# Side-chain changes in a nanobody against a DoxX family protein

The target is a DoxX family protein: MALGSSLLRTVGRMATAPIFIIGGYGALTKPGGRVQMAAPTLEKIREYVPVLPDDDELLVRINGGIQLAAGTTLLLGIKPRLSALALAGSLIPTTLAGHAFWEDEEPEASAQKMQFAKNLAALGGLLVIVGTEDTRHAIAKAADKAARKAEKRGFREGKDAVREAQRS

The starting binder is a nanobody, numbered sequentially along its chain: QVQLVESGGGLVQAGGSLRLSCGASGTDFSVETMGWYRQASGKQRELVASIFDDGMTFYADSVKGRFTISRDNAKNTVYLQMNSLKPEDTAVYYCKAFLDAFLYYGTYWGQGTQVTVSS

Structure prediction before any mutation:
């Protein structure tokens, strides 16, 4: 029950992480055509975040570094909620960067739709990881608070009992 | 930088043949689909033929039986054998490739090569 659920969460993270590690390493070390794919999306992003450098290759490499690092920490189970959030934030602009199946015609639109759907499935997996870890964190925090209250009450009741015994 | 380079265009008499080539260079990732489009003067660009990495092909009705698309996956190169050419095949022919680079994916276009079929 609890062991099986923990194992499934671990296997899920281990299954989700590799594409970000592999894709991130590629984007970091050999950005190549990814820069050309991302350029229109990065130009649009810079309209809203003008502090970003006008260097598309650098931005692709930075995004790749984030994917590699957060993918690795997700695989290892290190701060999995934060890792998944970082990956989700990275994946959204990556997916938007050159996936324009709504602008293409068949049969090539079908191939682009499939790649978009694969990225969307990866995003879904990340969001489930975030949601599950948030719930577990909140439950653990509430349980800890309840345990401290119970301990404090038990101590007070013990003191009252001793005080009462001493009056008699 | 990723580049698609077309070659093989030119002037040919009706009934003749041409073979177009398009090589993808400057890429370290998979080319999933390659294809040929054409744009005649004053018309919209239209699909001529496509070929997937598994060999599956698609042809526009206007060229079926006359044109054959093929690819060499090791060289990321696509070929279009154009036989029984007609004056209405006159157009600028563009190579297109759909590339997949782990989470990144998109399309690239060549610069185009002119095919002119004289009557």
């Amino acid at each position: 029950m609890a062991l099986g659920s923990s194992l499934l969460r671990t296997v899920g993270r281990m299954a989700t992480a590799p594409i970000f590690i592999i894709g991130g390493y590629g984007a970091l070390t050999k950005p190549g055509g990814r820069v050309q794919m991302a350029a229109p999306t990065l130009e649009k992003i810079r309209e809203y975040v003008p502090v970003l450098p006008d260097d598309d290759e650098l931005l692709v490499r930075i995004n790749g570094g984030i994917q590699l690092a957060a993918g690795t920490t997700l695989l290892l189970g290190i701060k999995p909620r934060l890792s998944a959030l970082a990956l989700a934030g990275s994946l959204i602009p990556t997916t938007l960067a050159g996936h324009a199946f709504w602008e293409d015609e068949e049969p090539e639109a079908s191939a682009q739709k499939m790649q978009f759907a694969k990225n969307l499935a990866a995003l879904g997996g990340l969001l489930v990881i975030v949601g599950t870890e948030d719930t577990r964190h909140a439950i653990a925090k509430a349980a800890d608070k309840a345990a401290r209250k119970a301990e404090k009450r038990g101590f007070r009741e013990g003191k009252d009992a001793v005080r009462e015994a001493q009056r008699s | 930088q990723v580049q698609l380079v077309e070659s093989g265009g030119g002037l040919v008499q009706a009934g003749g043949s041409l073979r177009l080539s398009c090589g993808a260079s400057g890429t370290d990732f998979s080319v999933e689909t390659m294809g040929w489009y054409r744009q005649a003067s004053g018309k919209q660009r239209e699909l001529v033929a496509s070929i997937f990495d598994d060999g599956m092909t698609f042809y526009a009705d206007s060229v079926k039986g006359r044109f054959t698309i093929s690819r060499d996956n090791a060289k990321n190169t696509v070929y279009l054998q154009m036989n029984s050419l007609k004056p209405e095949d006159t157009a600028v022919y563009y190579c297109k490739a759909f590339l997949d680079a782990f989470l990144y994916y998109g399309t690239y276009w060549g610069q185009g090569t002119q095919v002119t079929v004289s009557s």

The structures and binding effects described here, however plausible, are computed predictions and have not been measured.

1. Basically, D28L pushes predicted binding sharply downward. In the starting design, Asp28 of the binder's CDR1 loop only grazes the target's Lys30 and Arg34, yet with leucine there, no reliable bound structure emerges. The aspartate may offer a useful negative charge beside these basic residues, although such light contact does not account for so large a loss. The starting design remains the parent sequence.

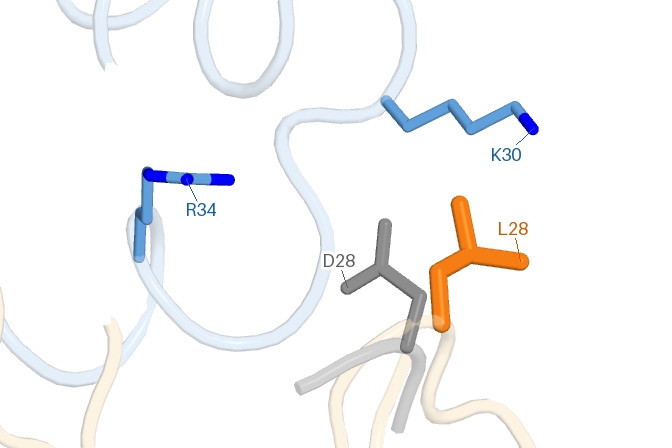
D28L is shown with the old side chain in gray, the new one in orange, and target residues Lys30 and Arg34 in blue. Each close-up shows one of several predicted models, with close polar atoms joined by dashes; the text goes by what most predictions agree on, which may be fewer bonds.

2. Judged against the parent sequence, F29Y with Y108W confers diminished predicted binding. Binder position 29 shifts from the target's Gly33 and Met37 to Val35 and Gln36. In CDR3, Trp108 still rests on target Met37, but lacks the tyrosine's packing on Gln36 and its hydrogen bond to the Gly33 backbone. The missing hydroxyl is a plausible cause, though the effects of the two changes cannot be separated. Neither is kept.

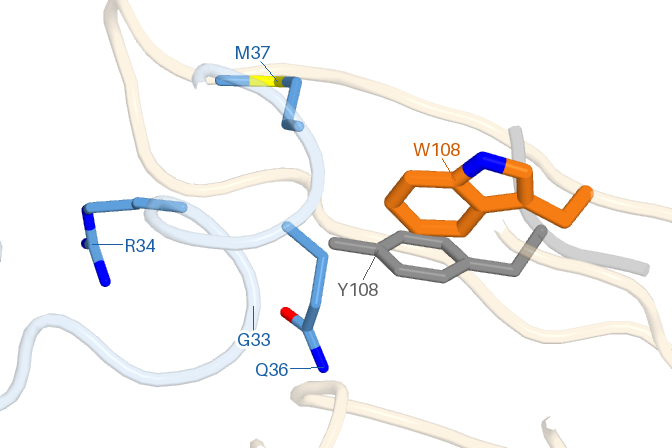
Y108W is shown with target residues Gly33, Arg34, Gln36 and Met37.

3. The T33W variant is predicted to bind the target better. Threonine and tryptophan at this CDR1 position both lie against target Glu108, but the broad indole ring can probably cover more of that surface. Nearby, binder Asp28 now packs against target Lys30 and forms a salt bridge with Arg34, while binder Phe29 leaves the target's Gly33 and Met37. Some of the benefit may therefore come from a resettling of the loop. This variant becomes the parent sequence.

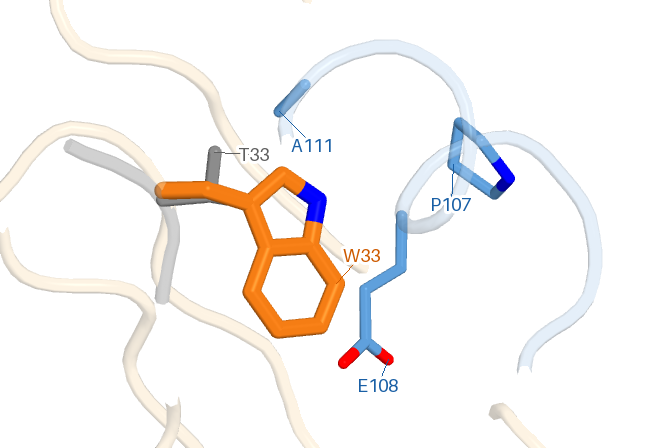
T33W is shown with target residues Pro107, Glu108 and Ala111.

4. As a result of E32S and Y108D, much of the predicted affinity toward the target is lost. In the parent sequence, Glu32 of CDR1 hydrogen-bonds to target Gln115, while binder Tyr108 lies over the target's Gly33, Gln36 and Met37 and bonds to the Gly33 backbone. The variant cannot be placed on the target with confidence. Serine may be too short to replace the glutamate, and aspartate has no ring to cover the helix, so either change could be responsible. Both are dropped.

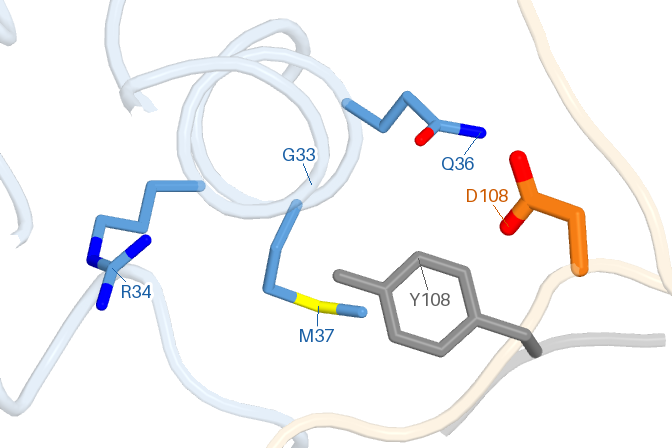
Y108D is shown with target residues Gly33, Arg34, Gln36 and Met37.

5. Binding is modelled for Y104D with Y108A, which together hurt it severely. Tyr104 of the binder's CDR3 nestles among the target's Gly23, Ala27, Arg34, Gln67 and Thr94, and hydrogen-bonds to Asn63 and Gln67. Such a partly polar site seems suited to a ring tipped with a hydroxyl. Aspartate lacks that bulk and reach, and alanine at binder position 108 removes the ring that covers target Gln36 and Met37. No credible complex results, and the parent sequence stands.

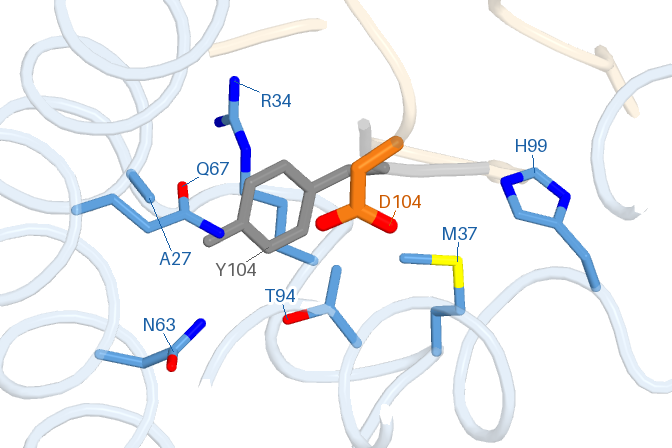
Y104D is shown with target residues including Ala27, Arg34, Asn63, Gln67 and Thr94.

6. Basically, F102N pushes computed binding downward. Phe102 in the binder's CDR3 leans on the target's Ile19 and Ile22, whereas asparagine only brushes Ile22, Gly23 and Arg34. A small polar amide is probably a poor partner for this hydrophobic helix face. The salt bridge from binder Asp28 to target Arg34 also disappears, and the change is not carried forward.

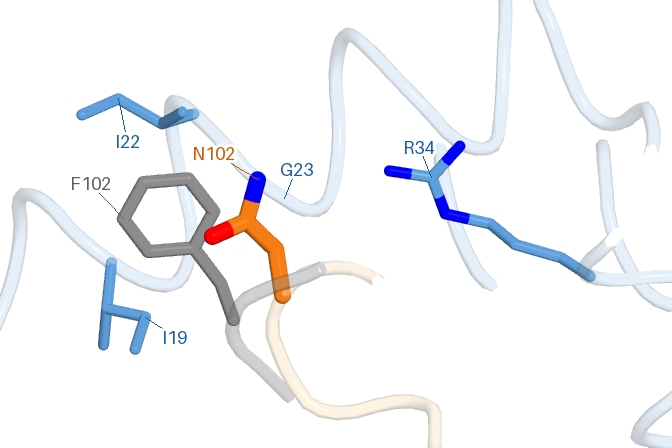
F102N is shown with target residues Ile19, Ile22, Gly23 and Arg34.

7. Judged against the parent sequence, W33K with L103Y confers greatly diminished predicted binding. Before the changes, binder Trp33 rests on target Glu108, and Leu103 of CDR3 fits against the target's Ile19, Phe20 and Leu91 while its backbone bonds to Asn119. Afterward, no dependable binding arrangement is found. Tyrosine may be too large or polar for that hydrophobic patch, and lysine, despite a charge complementary to the glutamate, gives up the indole surface. The round does not show which matters more, and neither is adopted.

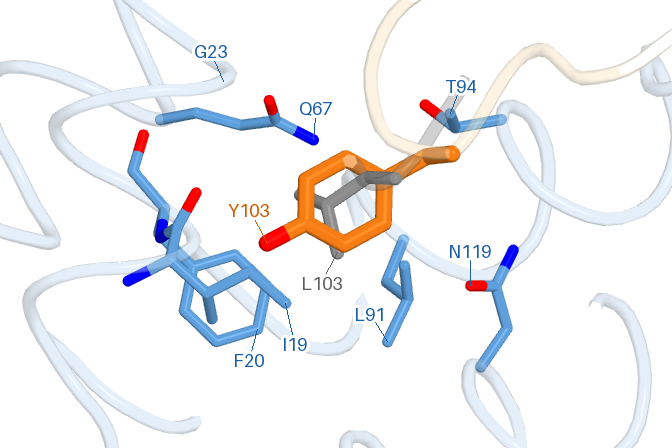
L103Y is shown with target residues including Ile19, Phe20, Leu91 and Asn119.

8. The F98L variant is expected to bind the target about as well as the parent sequence. Leucine at this CDR3 position retains the phenylalanine's contacts with target Ala111 and Gln112 but no longer reaches Gln115, which also loses its hydrogen bond to binder Asp100. Meanwhile the binder's Trp33 and Phe52 close in on target Ala111, perhaps making up the difference. An aromatic ring appears dispensable here, but with no gain from leucine, Phe98 stays.

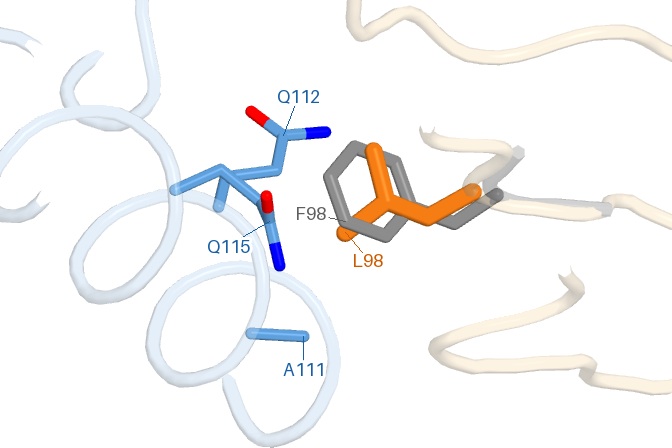
F98L is shown with target residues Ala111, Gln112 and Gln115.

9. As a result of Y105G, a great deal of predicted affinity is lost. Tyr105 in the binder's CDR3 hydrogen-bonds to the backbone of target Thr95 and lies against Gly98 and Gln115. With glycine, the nanobody has no convincing placement. Because this change is made alone, it points directly to the importance of position 105, although lost packing, the lost bond and a more flexible loop could all contribute. The tyrosine is retained.

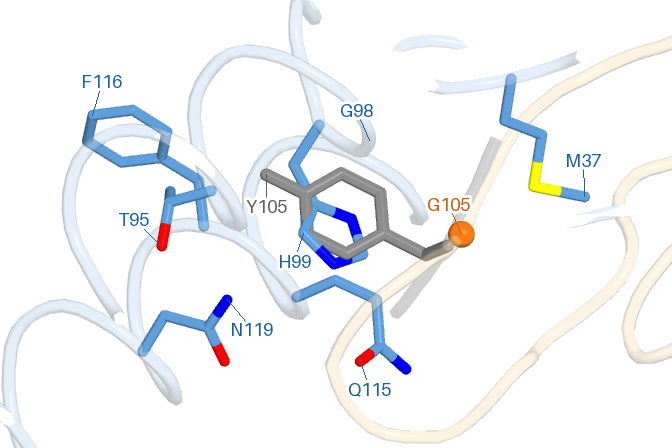
Y105G is shown with target residues including Thr95, Gly98, His99 and Gln115.

10. Binding is computed for W33R with Y105E, a pair that hurts it badly. The binder gives up both the indole on target Glu108 and the tyrosine beside target Thr95, Gly98 and Gln115, and no trustworthy complex is obtained. Flexible, charged side chains seem poor substitutes for these rings. Round 9 suggests that losing Tyr105 could suffice, so little can be concluded about arginine at position 33. The parent sequence is unchanged.

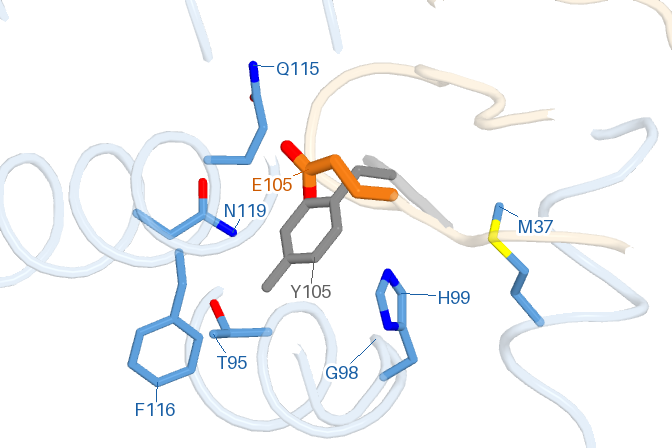
Y105E is shown with target residues including Thr95, Gly98, Gln115 and Phe116.

11. Basically, D28F with K96T pushes predicted binding far downward. In the parent sequence, binder Asp28 forms a salt bridge with target Arg34 and touches Lys30, while Lys96, at the base of CDR3, pairs with target Asp104. Both replacements are uncharged, and the variant's position on the target is left unresolved. The result is consistent with a need for complementary charges, without showing the share of either site. Both changes are discarded.

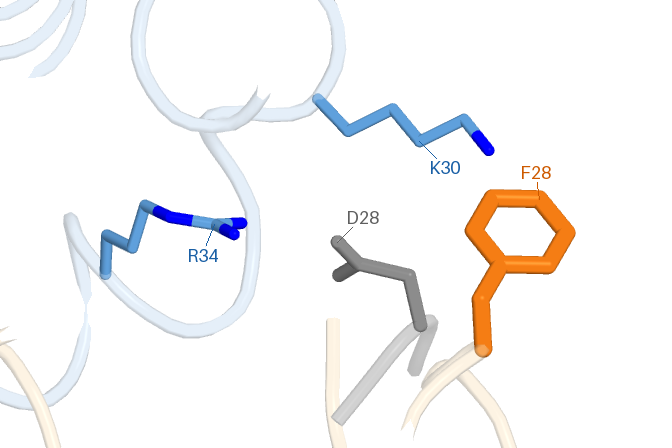
D28F is shown with target residues Lys30 and Arg34.

12. Judged against the parent sequence, G106S confers much weaker modelled binding. Gly106 in the binder's CDR3 only skims the target's Met37 and His99, and serine makes fuller contact with Met37. Elsewhere, however, binder Asp28 loses its salt bridge to target Arg34, and the binder's Phe58 and Tyr104 part from target Pro107 and Gly23, respectively. The local contact does not explain the loss. Glycine may permit a backbone shape or close approach on which the wider fit depends, and it stays in place.

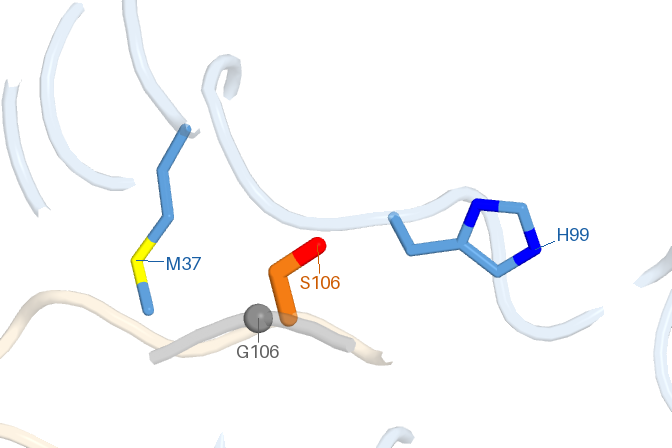
G106S is shown with target residues Met37 and His99.

13. The variant carrying D100T and T107S is predicted to bind the target better. Both changes lie in CDR3. Binder Thr100 still packs against target Gln115, though without the aspartate's hydrogen bond. Binder Ser107 keeps the threonine's contact with target His99 and adds hydrogen bonds to Glu108 and Gln112. Shedding a methyl group may let the hydroxyl orient better, and removing a negative charge may help near an acidic stretch of the target, but neither change is tested alone. Both join T33W in the parent sequence.

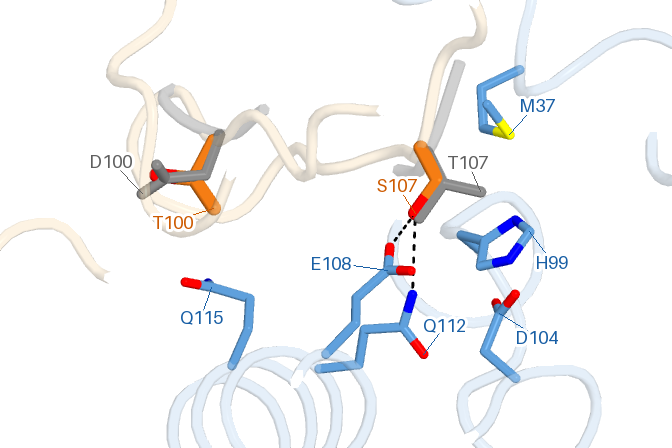
T107S and D100T are shown with target residues including His99, Glu108, Gln112 and Gln115.

14. As a result of F98W, predicted affinity toward the target falls steeply. Binder Phe98 now lies along the target's Glu108, Ala111, Gln112 and Gln115, and of these tryptophan keeps only Gln112. Binder Leu103 also loses its packing against target Asn119 and Ala122. Since the smaller leucine is tolerated in round 8, the likely problem is an indole too bulky to sit flush with this helix. Phe98 is kept.

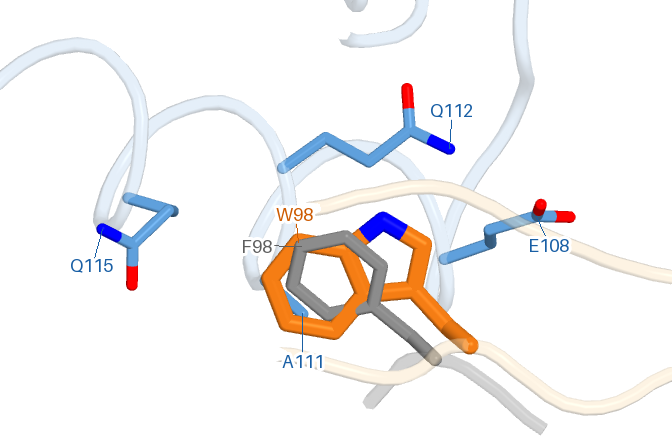
F98W is shown with target residues Glu108, Ala111, Gln112 and Gln115.

15. Binding is modelled for F29I with Y108R, which together hurt it greatly. In the parent sequence, binder Phe29 rests on target Arg34, and binder Tyr108 maintains its bond to the target's Gly33 backbone and its packing on Gln36 and Met37. The variant yields no well-defined complex. Both rings are removed, and the new arginine may be repelled by target Arg34, though the individual effects are unknown. Neither change goes forward.

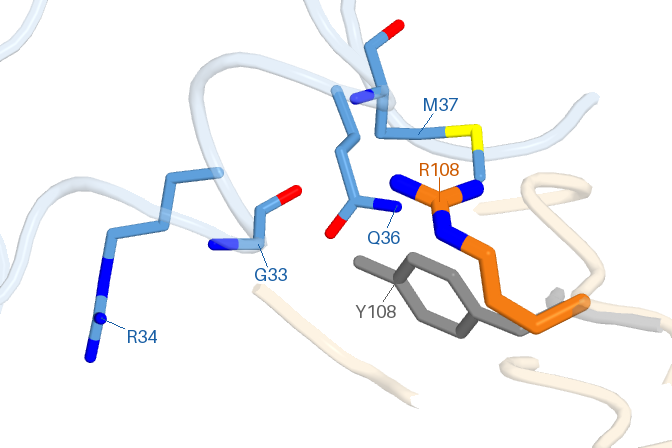
Y108R is shown with target residues Gly33, Arg34, Gln36 and Met37.

16. Basically, S107R pushes expected binding downward. Arginine at this CDR3 position forms salt bridges with the target's Glu103 and Asp104 and lies against Gln112, but forfeits the serine's contact with His99 and its hydrogen bonds to Glu108 and Gln112. Binder Leu103 again loses its packing on target Asn119 and Ala122. The new charge pairs apparently do not repay the disturbance caused by a long side chain, and Ser107 remains.

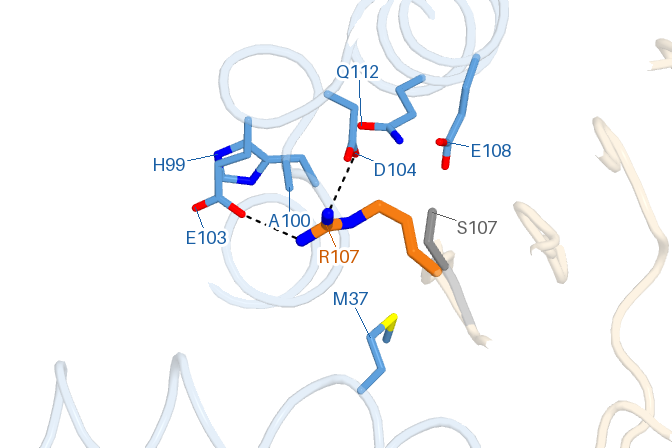
S107R is shown with target residues including His99, Glu103, Asp104, Glu108 and Gln112.

The best design overall carries T33W, D100T and T107S. It is predicted to bind far better than the starting nanobody, and its interface is modelled with confidence.

Its sequence is: QVQLVESGGGLVQAGGSLRLSCGASGTDFSVEWMGWYRQASGKQRELVASIFDDGMTFYADSVKGRFTISRDNAKNTVYLQMNSLKPEDTAVYYCKAFLTAFLYYGSYWGQGTQVTVSS

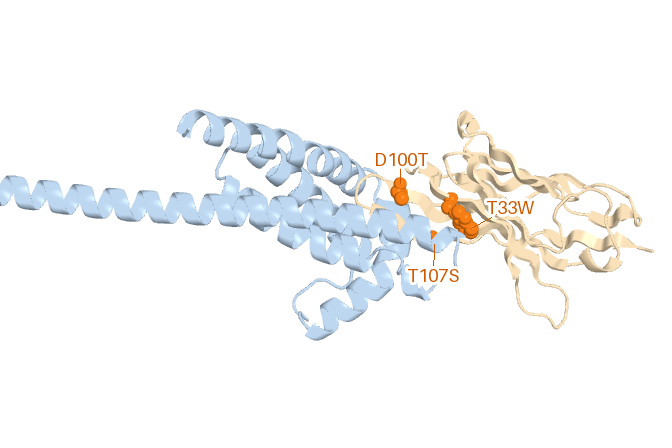
The whole final complex is shown with the target in pale blue, the binder in pale orange, and the side chains that differ from the start as orange spheres.

Against this target, the predictions favor a binder whose CDR3 carries most of the interface. Hydrophobic side chains, Phe102 and Leu103, cover the target patch formed by Ile19, Phe20, Ile22 and Leu91. Tyrosines at binder positions 104, 105 and 108 combine ring packing with hydrogen bonds to the target's Gln67, Thr95 backbone and Gly33 backbone, respectively. The evidence is most direct for positions 102 and 105, since 103, 104 and 108 are changed only in pairs.

Around this core, the predictions favor tryptophan at binder position 33 against target Pro107 and Glu108, phenylalanine or leucine at 98, glycine at 106, and the small hydroxyl-bearing pair Thr100 and Ser107. They also favor keeping complementary charges, with binder Asp28 facing target Lys30 and Arg34 and, less certainly, binder Lys96 facing target Asp104 and Glu108. They argue against trading the interface rings for small or charged residues, making binder position 28 hydrophobic, or adding bulk at 98, 106 or 107, even where the larger side chain offers a new contact.